A binder for this glutaredoxin domain-containing protein from Saccharomycetales faces a mixed surface. Hydrophobic side chains lie among acidic and basic ones, across helices, strands and loops. Covering such a site displaces water, so the polar groups that become buried need new partners.

Target sequence: MFQWFTSWFKSEPVSPELKKDIESTISSNKVVVYSKSYCPYCSSTKDLLSKYNQNFKLIELDTLSNGSTIQNALQEITGQRTVPNIFINGKHIGGNSDLQTLNSQGKLQSLLN

Starting nanobody (VHH): EVQLVESGGGVVQPGGSLRLSCAASGFTIKYFNLYWYRQAAGIERELIASIDIDGSTDYVDSVKGRFTISRDNSENTMYLQMNSLRAEDTGLYYCAREKPGRLLGSLAGDKDLVYWGQGTLVTVSS

Computed backbone of the complex, before any changes:
Amino acid sequence: MFQWFTSWFKSEPVSPELKKDIESTISSNKVVVYSKSYCPYCSSTKDLLSKYNQNFKLIELDTLSNGSTIQNALQEITGQRTVPNIFINGKHIGGNSDLQTLNSQGKLQSLLN
Amino acid sequence: EVQLVESGGGVVQPGGSLRLSCAASGFTIKYFNLYWYRQAAGIERELIASIDIDGSTDYVDSVKGRFTISRDNSENTMYLQMNSLRAEDTGLYYCAREKPGRLLGSLAGDKDLVYWGQGTLVTVSS
């Protein structure tokens, strides 16, 4: 019952306008991090990008009234609802572990150039 | 859920043409690199074509000049136009999307690094 109520209140449909706003954000910024301010994996992502002196567009979903709806939209777009949710040069990278893998492979610097 | 569904396979004479389609659901293809693979009987799947998010394409030598990979982001669909088909092109054709954090070289072919479709059969009858 409580899960049913939670699903009902969280099930706001993802509008075409919201998807368009997300597309605009991803296309207008070299690096985009959808994040939650309290999340340790999100902090690790921010730390790694800062080591490269990389400016990034940060969207802290826990500070937004529509944060959960944005996560639903990201799930529709990528198959990933979790944070951090990272895009570089318009390409979906994944989460923190995925970014760290690219870094360990020596691929991250060239993506950020 | 990420799903890829191939279609357009069939039986064709040597020298003929087919156009394969890959309908994607559970994700928007514009944010991902995409691939076509094929598998002849008794052989490992081989990467034959790739298309990056910026539209750059690459092909193995055996299909270069005959096959064209493309995508239509508005239809969330990728295509493989196959011309001048040969008997050795017979096989099961798969579309694929890269997994997160897995950077494929354009022709690396590591099957553990992609999500797969179920495949569509192409038979070139001699």
């Amino acid at each position: 019952m409580f899960q049913w109520f939670t699903s009902w209140f969280k099930s706001e449909p993802v509008s075409p306008e919201l998807k368009k706003d997300i597309e605009s954000t991803i296309s207008s910024n070299k690096v985009v991090v959808y994040s939650k301010s309290y999340c340790p994996y999100c902090s690790s992502t921010k730390d790694l990008l800062s080591k490269y002196n990389q400016n990034f567009k940060l969207i802290e979903l826990d500070t937004l009234s529509n944060g959960s709806t944005i996560q639903n939209a990201l799930q529709e777009i990528t198959g990933q609802r979790t944070v951090p949710n990272i895009f570089i040069n318009g390409k979906h990278i994944g989460g923190n572990s995925d970014l760290q893998t690219l870094n360990s492979q020596g691929k991250l610097q060239s993506l950020l150039n | 859920e990420v799903q890829l569904v191939e279609s357009g396979g069939g039986v064709v004479q040597p020298g003929g043409s087919l156009r394969l389609s890959c309908a994607a659901s559970g994700f928007t293809i514009k944010y991902f690199n995409l691939y076509w693979y094929r598998q002849a009987a008794g052989i490992e799947r081989e990467l034959i074509a790739s298309i990056d998010i910026d539209g750059s394409t690459d092909y193995v030598d055996s299909v270069k000049g005959r096959f064209t990979i493309s995508r239509d982001n508005s239809e969330n669909t990728m295509y493989l136009q196959m011309n001048s088909l040969r008997a050795e092109d017979t096989g099961l054709y798969y579309c694929a999307r890269e997994k997160p954090g897995r950077l494929l070289g354009s022709l690396a072919g590591d099957k553990d690094l992609v999500y797969w479709g179920q495949g569509t059969l192409v038979t070139v009858s001699s």

All structures here are modeled, and every verdict on binding is a prediction drawn from the modeled interface, not a measurement. Each design is compared with the parent sequence, the best found so far. Numbering is sequential along each chain, and residues belong to the binder unless marked as the target's.

## Design 1

G26->D/F27->H/I53->L alters two loops. In CDR1, G26 grazes target Q75, E76, T78 and G79, and F27 rests on target T78. In CDR2, I53 lies against target G90 and K91. The combination is computed to be strongly unfavorable. No reliable pose emerges, leaving the cause open.

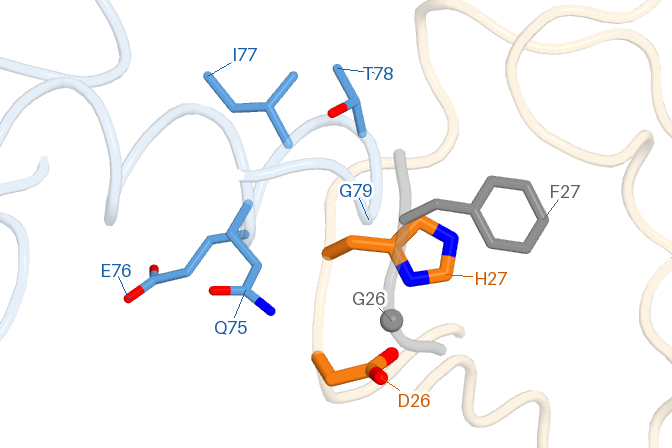
F27->H/G26->D near target E76 and T78, with old side chains gray, new ones orange and target residues blue. Each close-up shows one of several predicted models, with close polar atoms joined by dashes; the text follows the consensus of the predictions, so the two can differ.

## Design 2

N33->Q/P100->L changes a CDR1 asparagine that brushes target K91 and a CDR3 proline seated against target D98. The result is computed to be unfavorable. Target K91 gains a hydrogen bond from Q33 and a salt bridge from D52 but loses its bridge to E98, while L100 only skims target D98 and L102. The gains apparently fail to repay the losses.

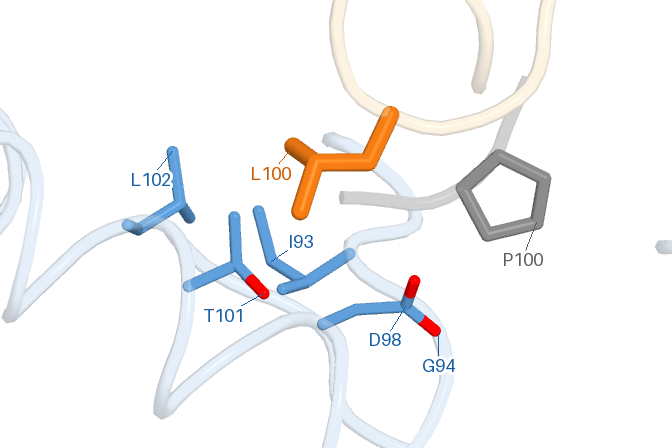
P100->L beside target D98 and L102.

## Design 3

R97->K/P100->A/G101->T replaces that proline and two CDR3 residues that hydrogen-bond to the target backbone, R97 at target T78 and G101 at target I93. This is computed to be highly unfavorable. A100 contacts target I93 and D98, but both hydrogen bonds disappear, a plausible cause. Target E23 also trades its K30 salt bridge for a Y31 hydrogen bond.

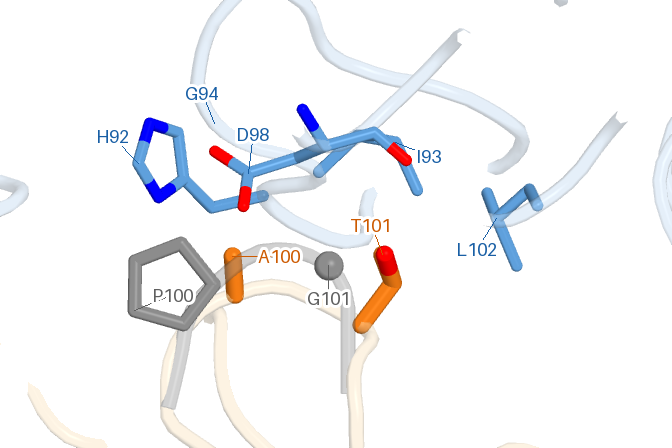
G101->T/P100->A near target I93 and D98.

## Design 4

In G26->R/R102->S/L103->E, the glycine is peripheral, R102 in CDR3 has no lasting partner, and L103 leans on target L102 and K107. Computed to be favorable, this design becomes the parent sequence. The contacts do not explain why: R26 and E103 touch the target only lightly, and S102 remains unengaged.

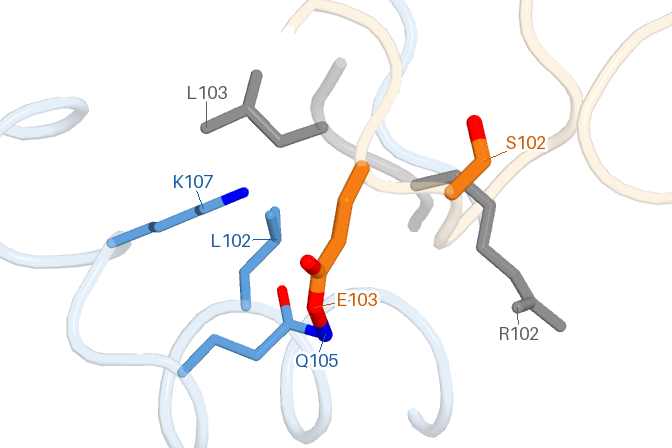
L103->E/R102->S near target L102, Q105 and K107.

## Design 5

R97->Y/G101->K removes the arginine bonded to target T78 and enlarges a glycine that now grazes target I93, D98 and T101. The pair is computed to be very unfavorable. No dependable pose results; a lost hydrogen bond or crowding could be responsible.

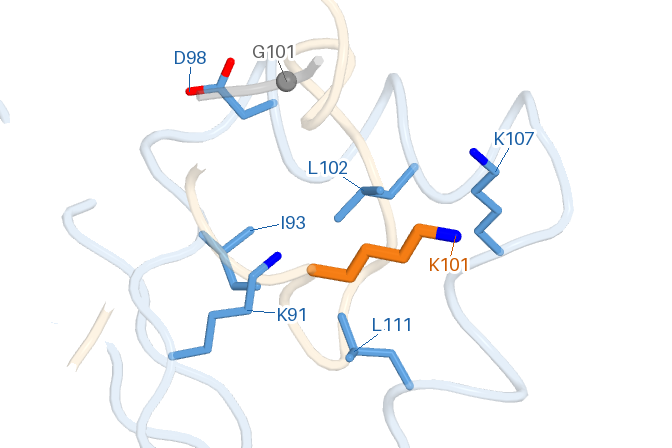
G101->K overlaid on the parent pose, near target I93 and D98.

## Design 6

R26->L/F32->L/R97->N changes the loosely engaged R26, a CDR1 ring lying against target T78 and H92, and the arginine bonded to target T78. The effect is computed to be strongly unfavorable. The pose is uncertain, but the shorter residues at 32 and 97 may not reach their former partners.

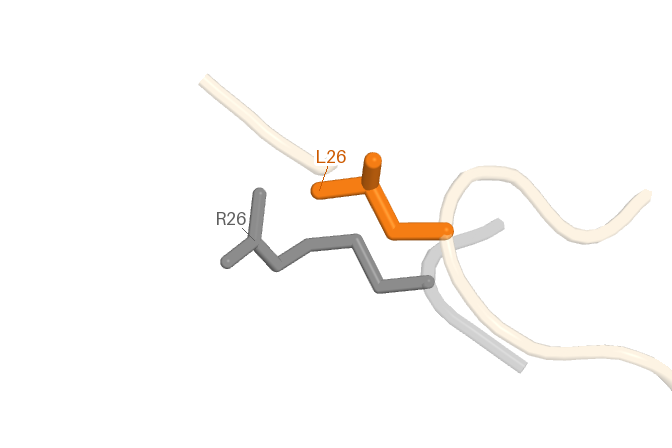
R26->L overlaid on the parent pose, with no target residue close enough to draw.

## Design 7

Y31->Q/P100->H replaces the proline on target D98 and a CDR1 tyrosine that covers target I26, I77 and F87 while bonding backbone to backbone with target H92. Together they are computed to be highly unfavorable, and no convincing complex forms. Glutamine probably suits this hydrophobic patch poorly, though the histidine may contribute.

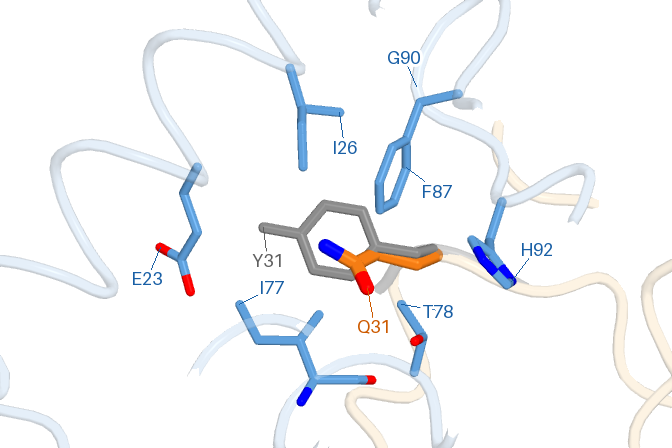
Y31->Q overlaid on the parent pose, near target I26, I77 and F87.

## Design 8

T28->S/E103->L changes a CDR1 threonine, held to target I77 by packing and a backbone hydrogen bond, and a glutamate brushing target K107. The change is computed to be about neutral, so the parent sequence stays. S28 keeps both interactions, suggesting that the methyl group is dispensable. L103 regains target L102 and K107, and K30 settles against target E23, without net benefit.

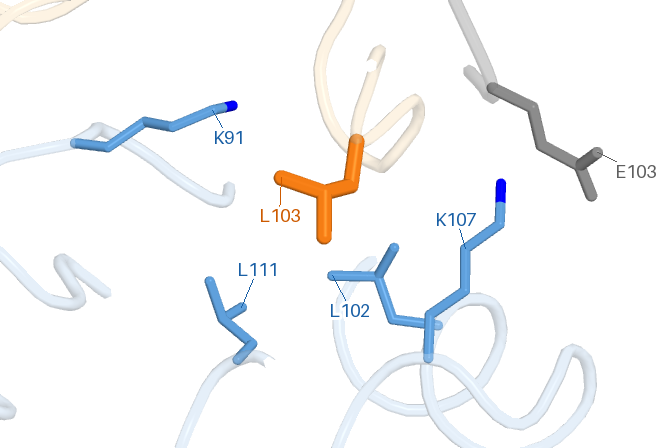
E103->L near target L102 and K107, with the parent overlaid on the new pose.

## Design 9

F32->S/G101->K removes the ring on target T78 and H92 and adds a long side chain near target I93, D98 and T101. This design is computed to be strongly unfavorable. Without a trustworthy pose, lost packing cannot be separated from added bulk.

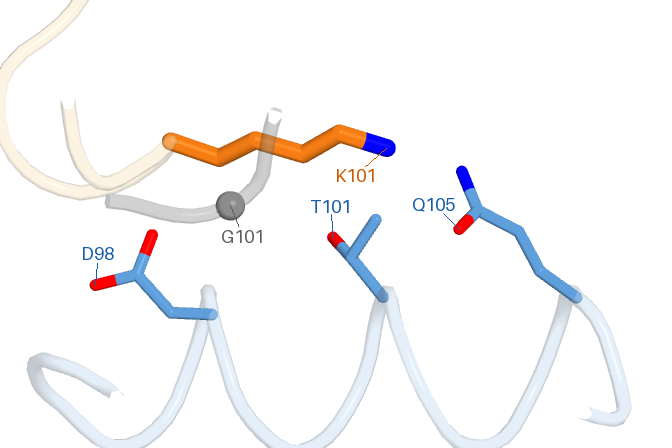
G101->K overlaid on the parent pose, near target D98, T101 and Q105.

## Design 10

T28->S/K30->R/Y31->F lies wholly in CDR1. T28 holds target I77, K30 now only grazes target E23 and G90, and Y31 covers the hydrophobic patch. The set is computed to be favorable and is carried forward. R30 lies against target E23 and forms a salt bridge with it, F31 adds contact with the same glutamate, and both backbone bonds persist. Better engagement of target E23 is a likely reason, although no mutation is isolated.

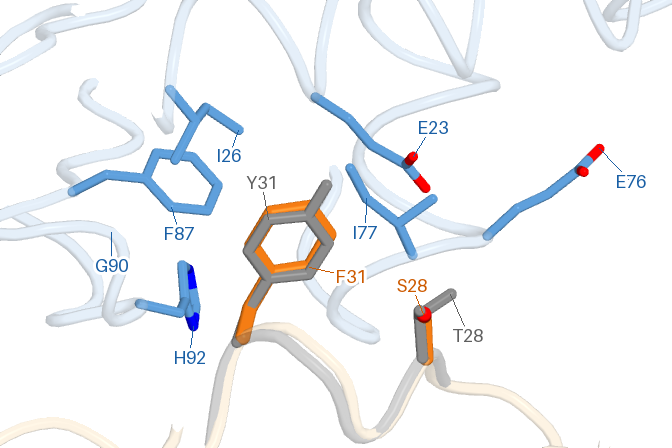
Y31->F/T28->S near target E23, I26, I77 and F87.

## Design 11

F27->Y/R30->Y adds a hydroxyl to the ring on target T78 and replaces the arginine paired with target E23. The outcome is computed to be very unfavorable, with no settled pose. Tyrosine cannot supply the salt bridge, which may be part of the cost.

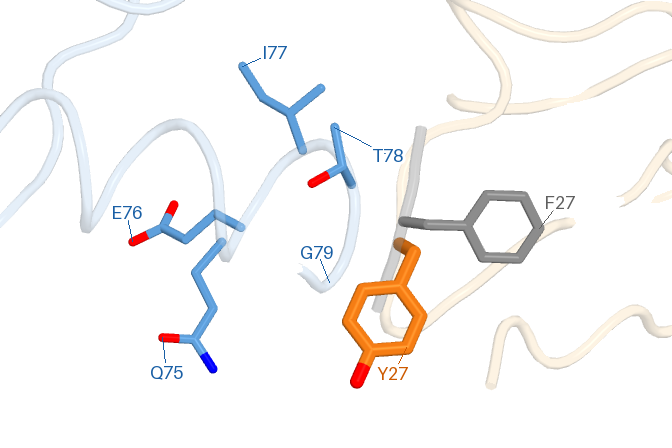
F27->Y beside target T78 and G79.

## Design 12

R30->K/F31->I/I53->T shrinks the partners of target E23, the hydrophobic patch, and target G90 and K91, respectively. It is computed to be strongly unfavorable. K30 keeps the salt bridge, but I31 loses target E23, I26 and the backbone bond to target H92. T53 scarcely reaches target K91, whose bridge to E98 breaks. The smaller residues seem to loosen the whole interface.

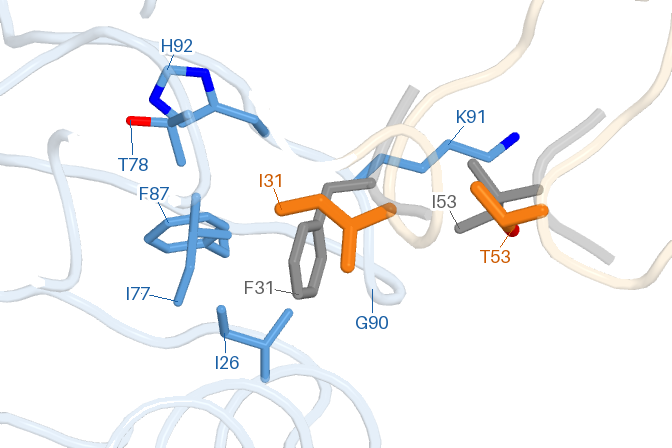
F31->I/I53->T near target I77, F87 and K91.

## Design 13

R26->G/S28->T/E98->D reverts the peripheral arginine and the serine on target I77, and shortens the CDR3 glutamate paired with target K91. These mutations are computed to be unfavorable. D98 keeps the bridge, and hydrogen bonds appear from G26 to target G79 and from R30 to target S27. However, packing of R30 against target E23 and of F31 against target F87 is lost, which may matter more.

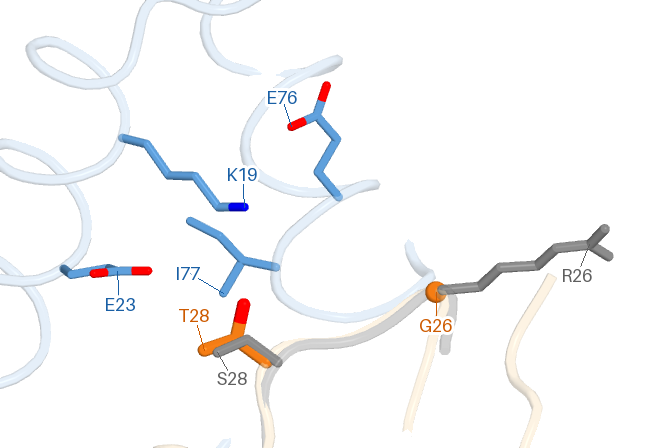
S28->T/R26->G near target E76 and I77.

## Design 14

F27->S/I53->N puts polar residues in place of the hydrophobic partners of target T78, G90 and K91. The exchange is computed to be highly unfavorable. The binder cannot be placed reliably, consistent with a need for nonpolar bulk at one or both positions.

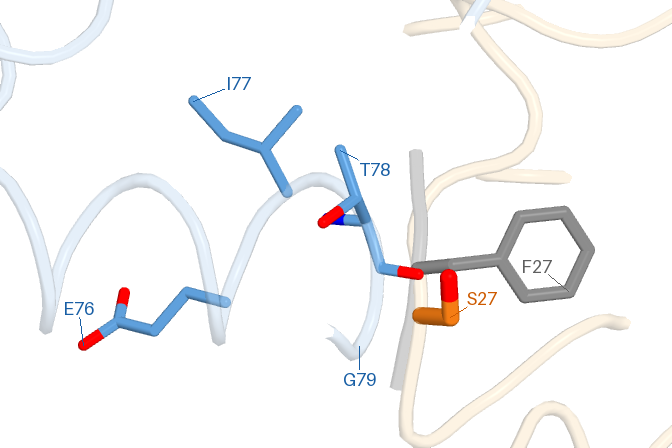
F27->S beside target I77 and T78.

## Design 15

F27->L/G101->E replaces the ring on target T78 and the glycine, which in this parent again bonds to the backbone of target I93. The pair is computed to be strongly unfavorable and yields no clear pose. Threonine, lysine and glutamate at 101 all accompany large losses, hinting at a need for glycine's size or flexibility, though none is tested alone.

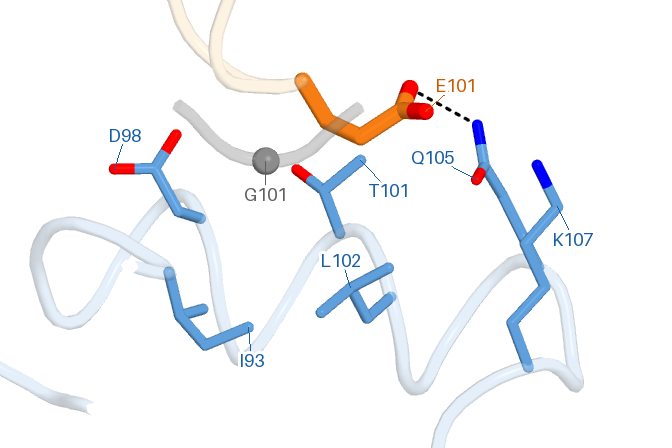
G101->E near target I93, D98 and L102.

## Design 16

R30->E/E98->D/S102->G changes the salt-bridge partners of target E23 and K91, plus a serine skimming target K91 and L102. This combination is computed to be very unfavorable. Its geometry is unresolved, but repulsion between E30 and target E23 is a reasonable suspect.

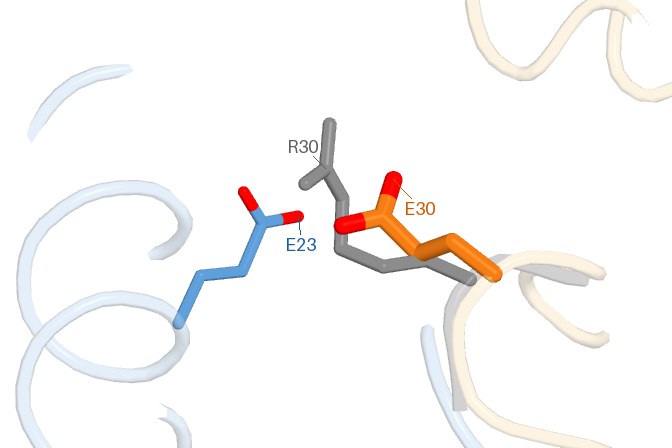
R30->E overlaid on the parent pose, beside target E23.

## Design 17

F32->I/P100->H exchanges the ring on target T78 and H92 and the proline on target D98. The design is computed to be unfavorable. Both new residues make only glancing contacts. R30 gains a hydrogen bond to target S27 but no longer lies against target E23, and F31 leaves target F87, suggesting that the poorer fit spreads.

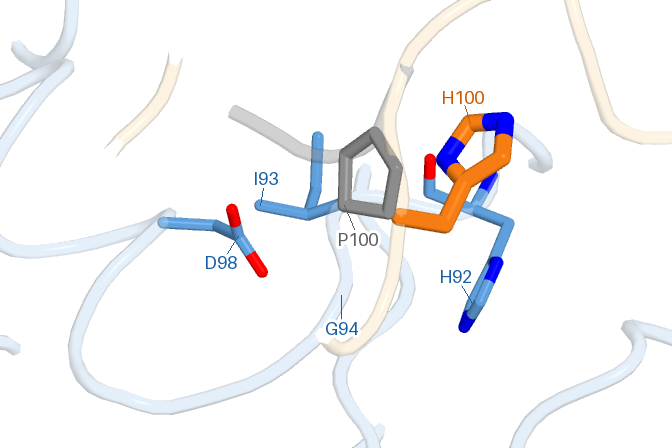
P100->H near target I93 and D98.

## Design 18

F27->I/N33->D replaces the ring on target T78 and the asparagine brushing target K91. The result is computed to be unfavorable, even though I27 keeps its contact and D33 gains a salt bridge to target K91. The contacts offer no explanation.

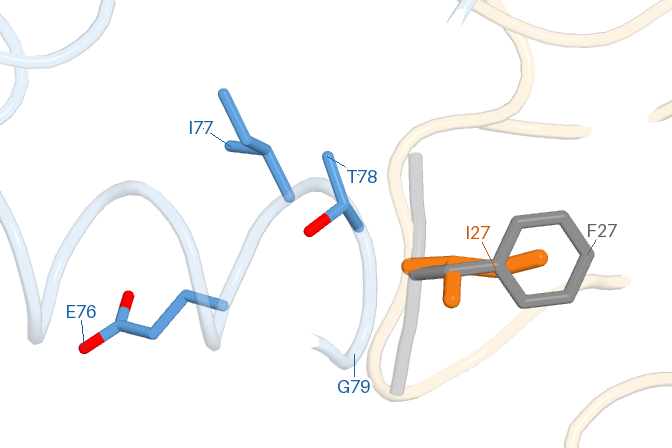
F27->I beside target T78 and G79.

## Design 19

F31->Y/D54->S restores the hydroxyl on the ring covering the hydrophobic patch and removes a CDR2 charge with no steady target partner. It is computed to be favorable and becomes the parent sequence. Y31 keeps the patch and its backbone bond but gives up target E23, while E103 gains packing against target L102. Neither mutation can be credited separately.

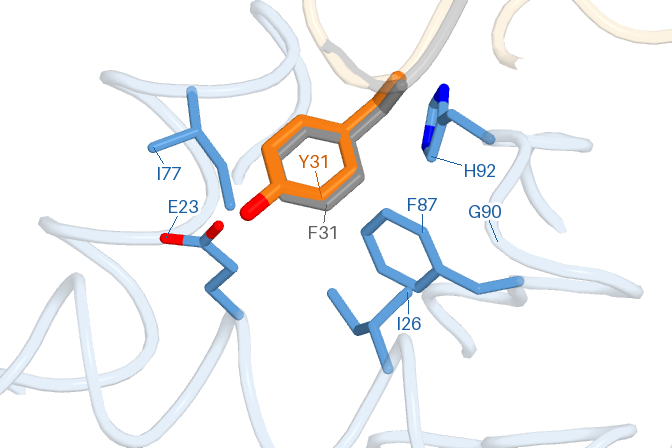
F31->Y near target I26, I77, F87 and H92.

## What the target asks of a binder

Design 19 is the best overall, predicted to bind far better than the start. It carries G26->R/T28->S/K30->R/D54->S/R102->S/L103->E.

Final sequence: EVQLVESGGGVVQPGGSLRLSCAASRFSIRYFNLYWYRQAAGIERELIASIDISGSTDYVDSVKGRFTISRDNSENTMYLQMNSLRAEDTGLYYCAREKPGSELGSLAGDKDLVYWGQGTLVTVSS

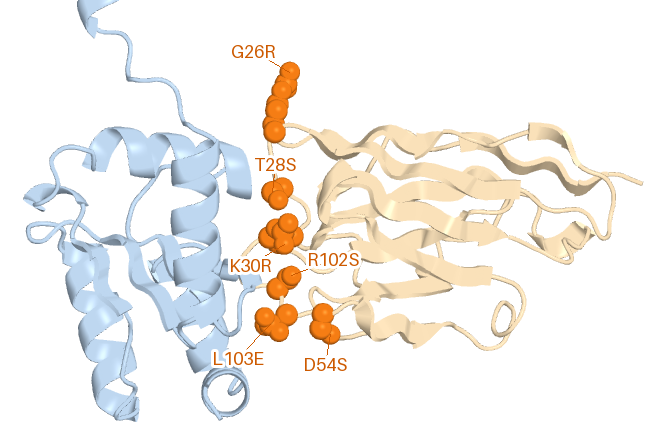
The final complex, with the target pale blue, the binder pale orange and side chains that differ from the start as orange spheres.

The predictions favor an aromatic CDR1: phenylalanine at 27 and 32 around target T78, and tyrosine or phenylalanine at 31 over target I26, I77 and F87. I53 adds nonpolar contact with target G90 and K91. Hydrogen bonds to the target backbone come from serine or threonine at 28, the residue at 31, R97 and G101.

Around this core, they favor complementary charge: arginine at 30 for target E23, and glutamate at 98 for target K91. In the final model E103 also pairs with target K91 and lies against target L102, K107 and L111, although leucine appears tolerated there.

Designs that strip the aromatic rings, replace R97, P100 or G101, or put an acid opposite target E23 are predicted to bind less well, and an added polar contact is no guarantee of improvement. Because every design combines mutations, these single-position preferences remain inferences.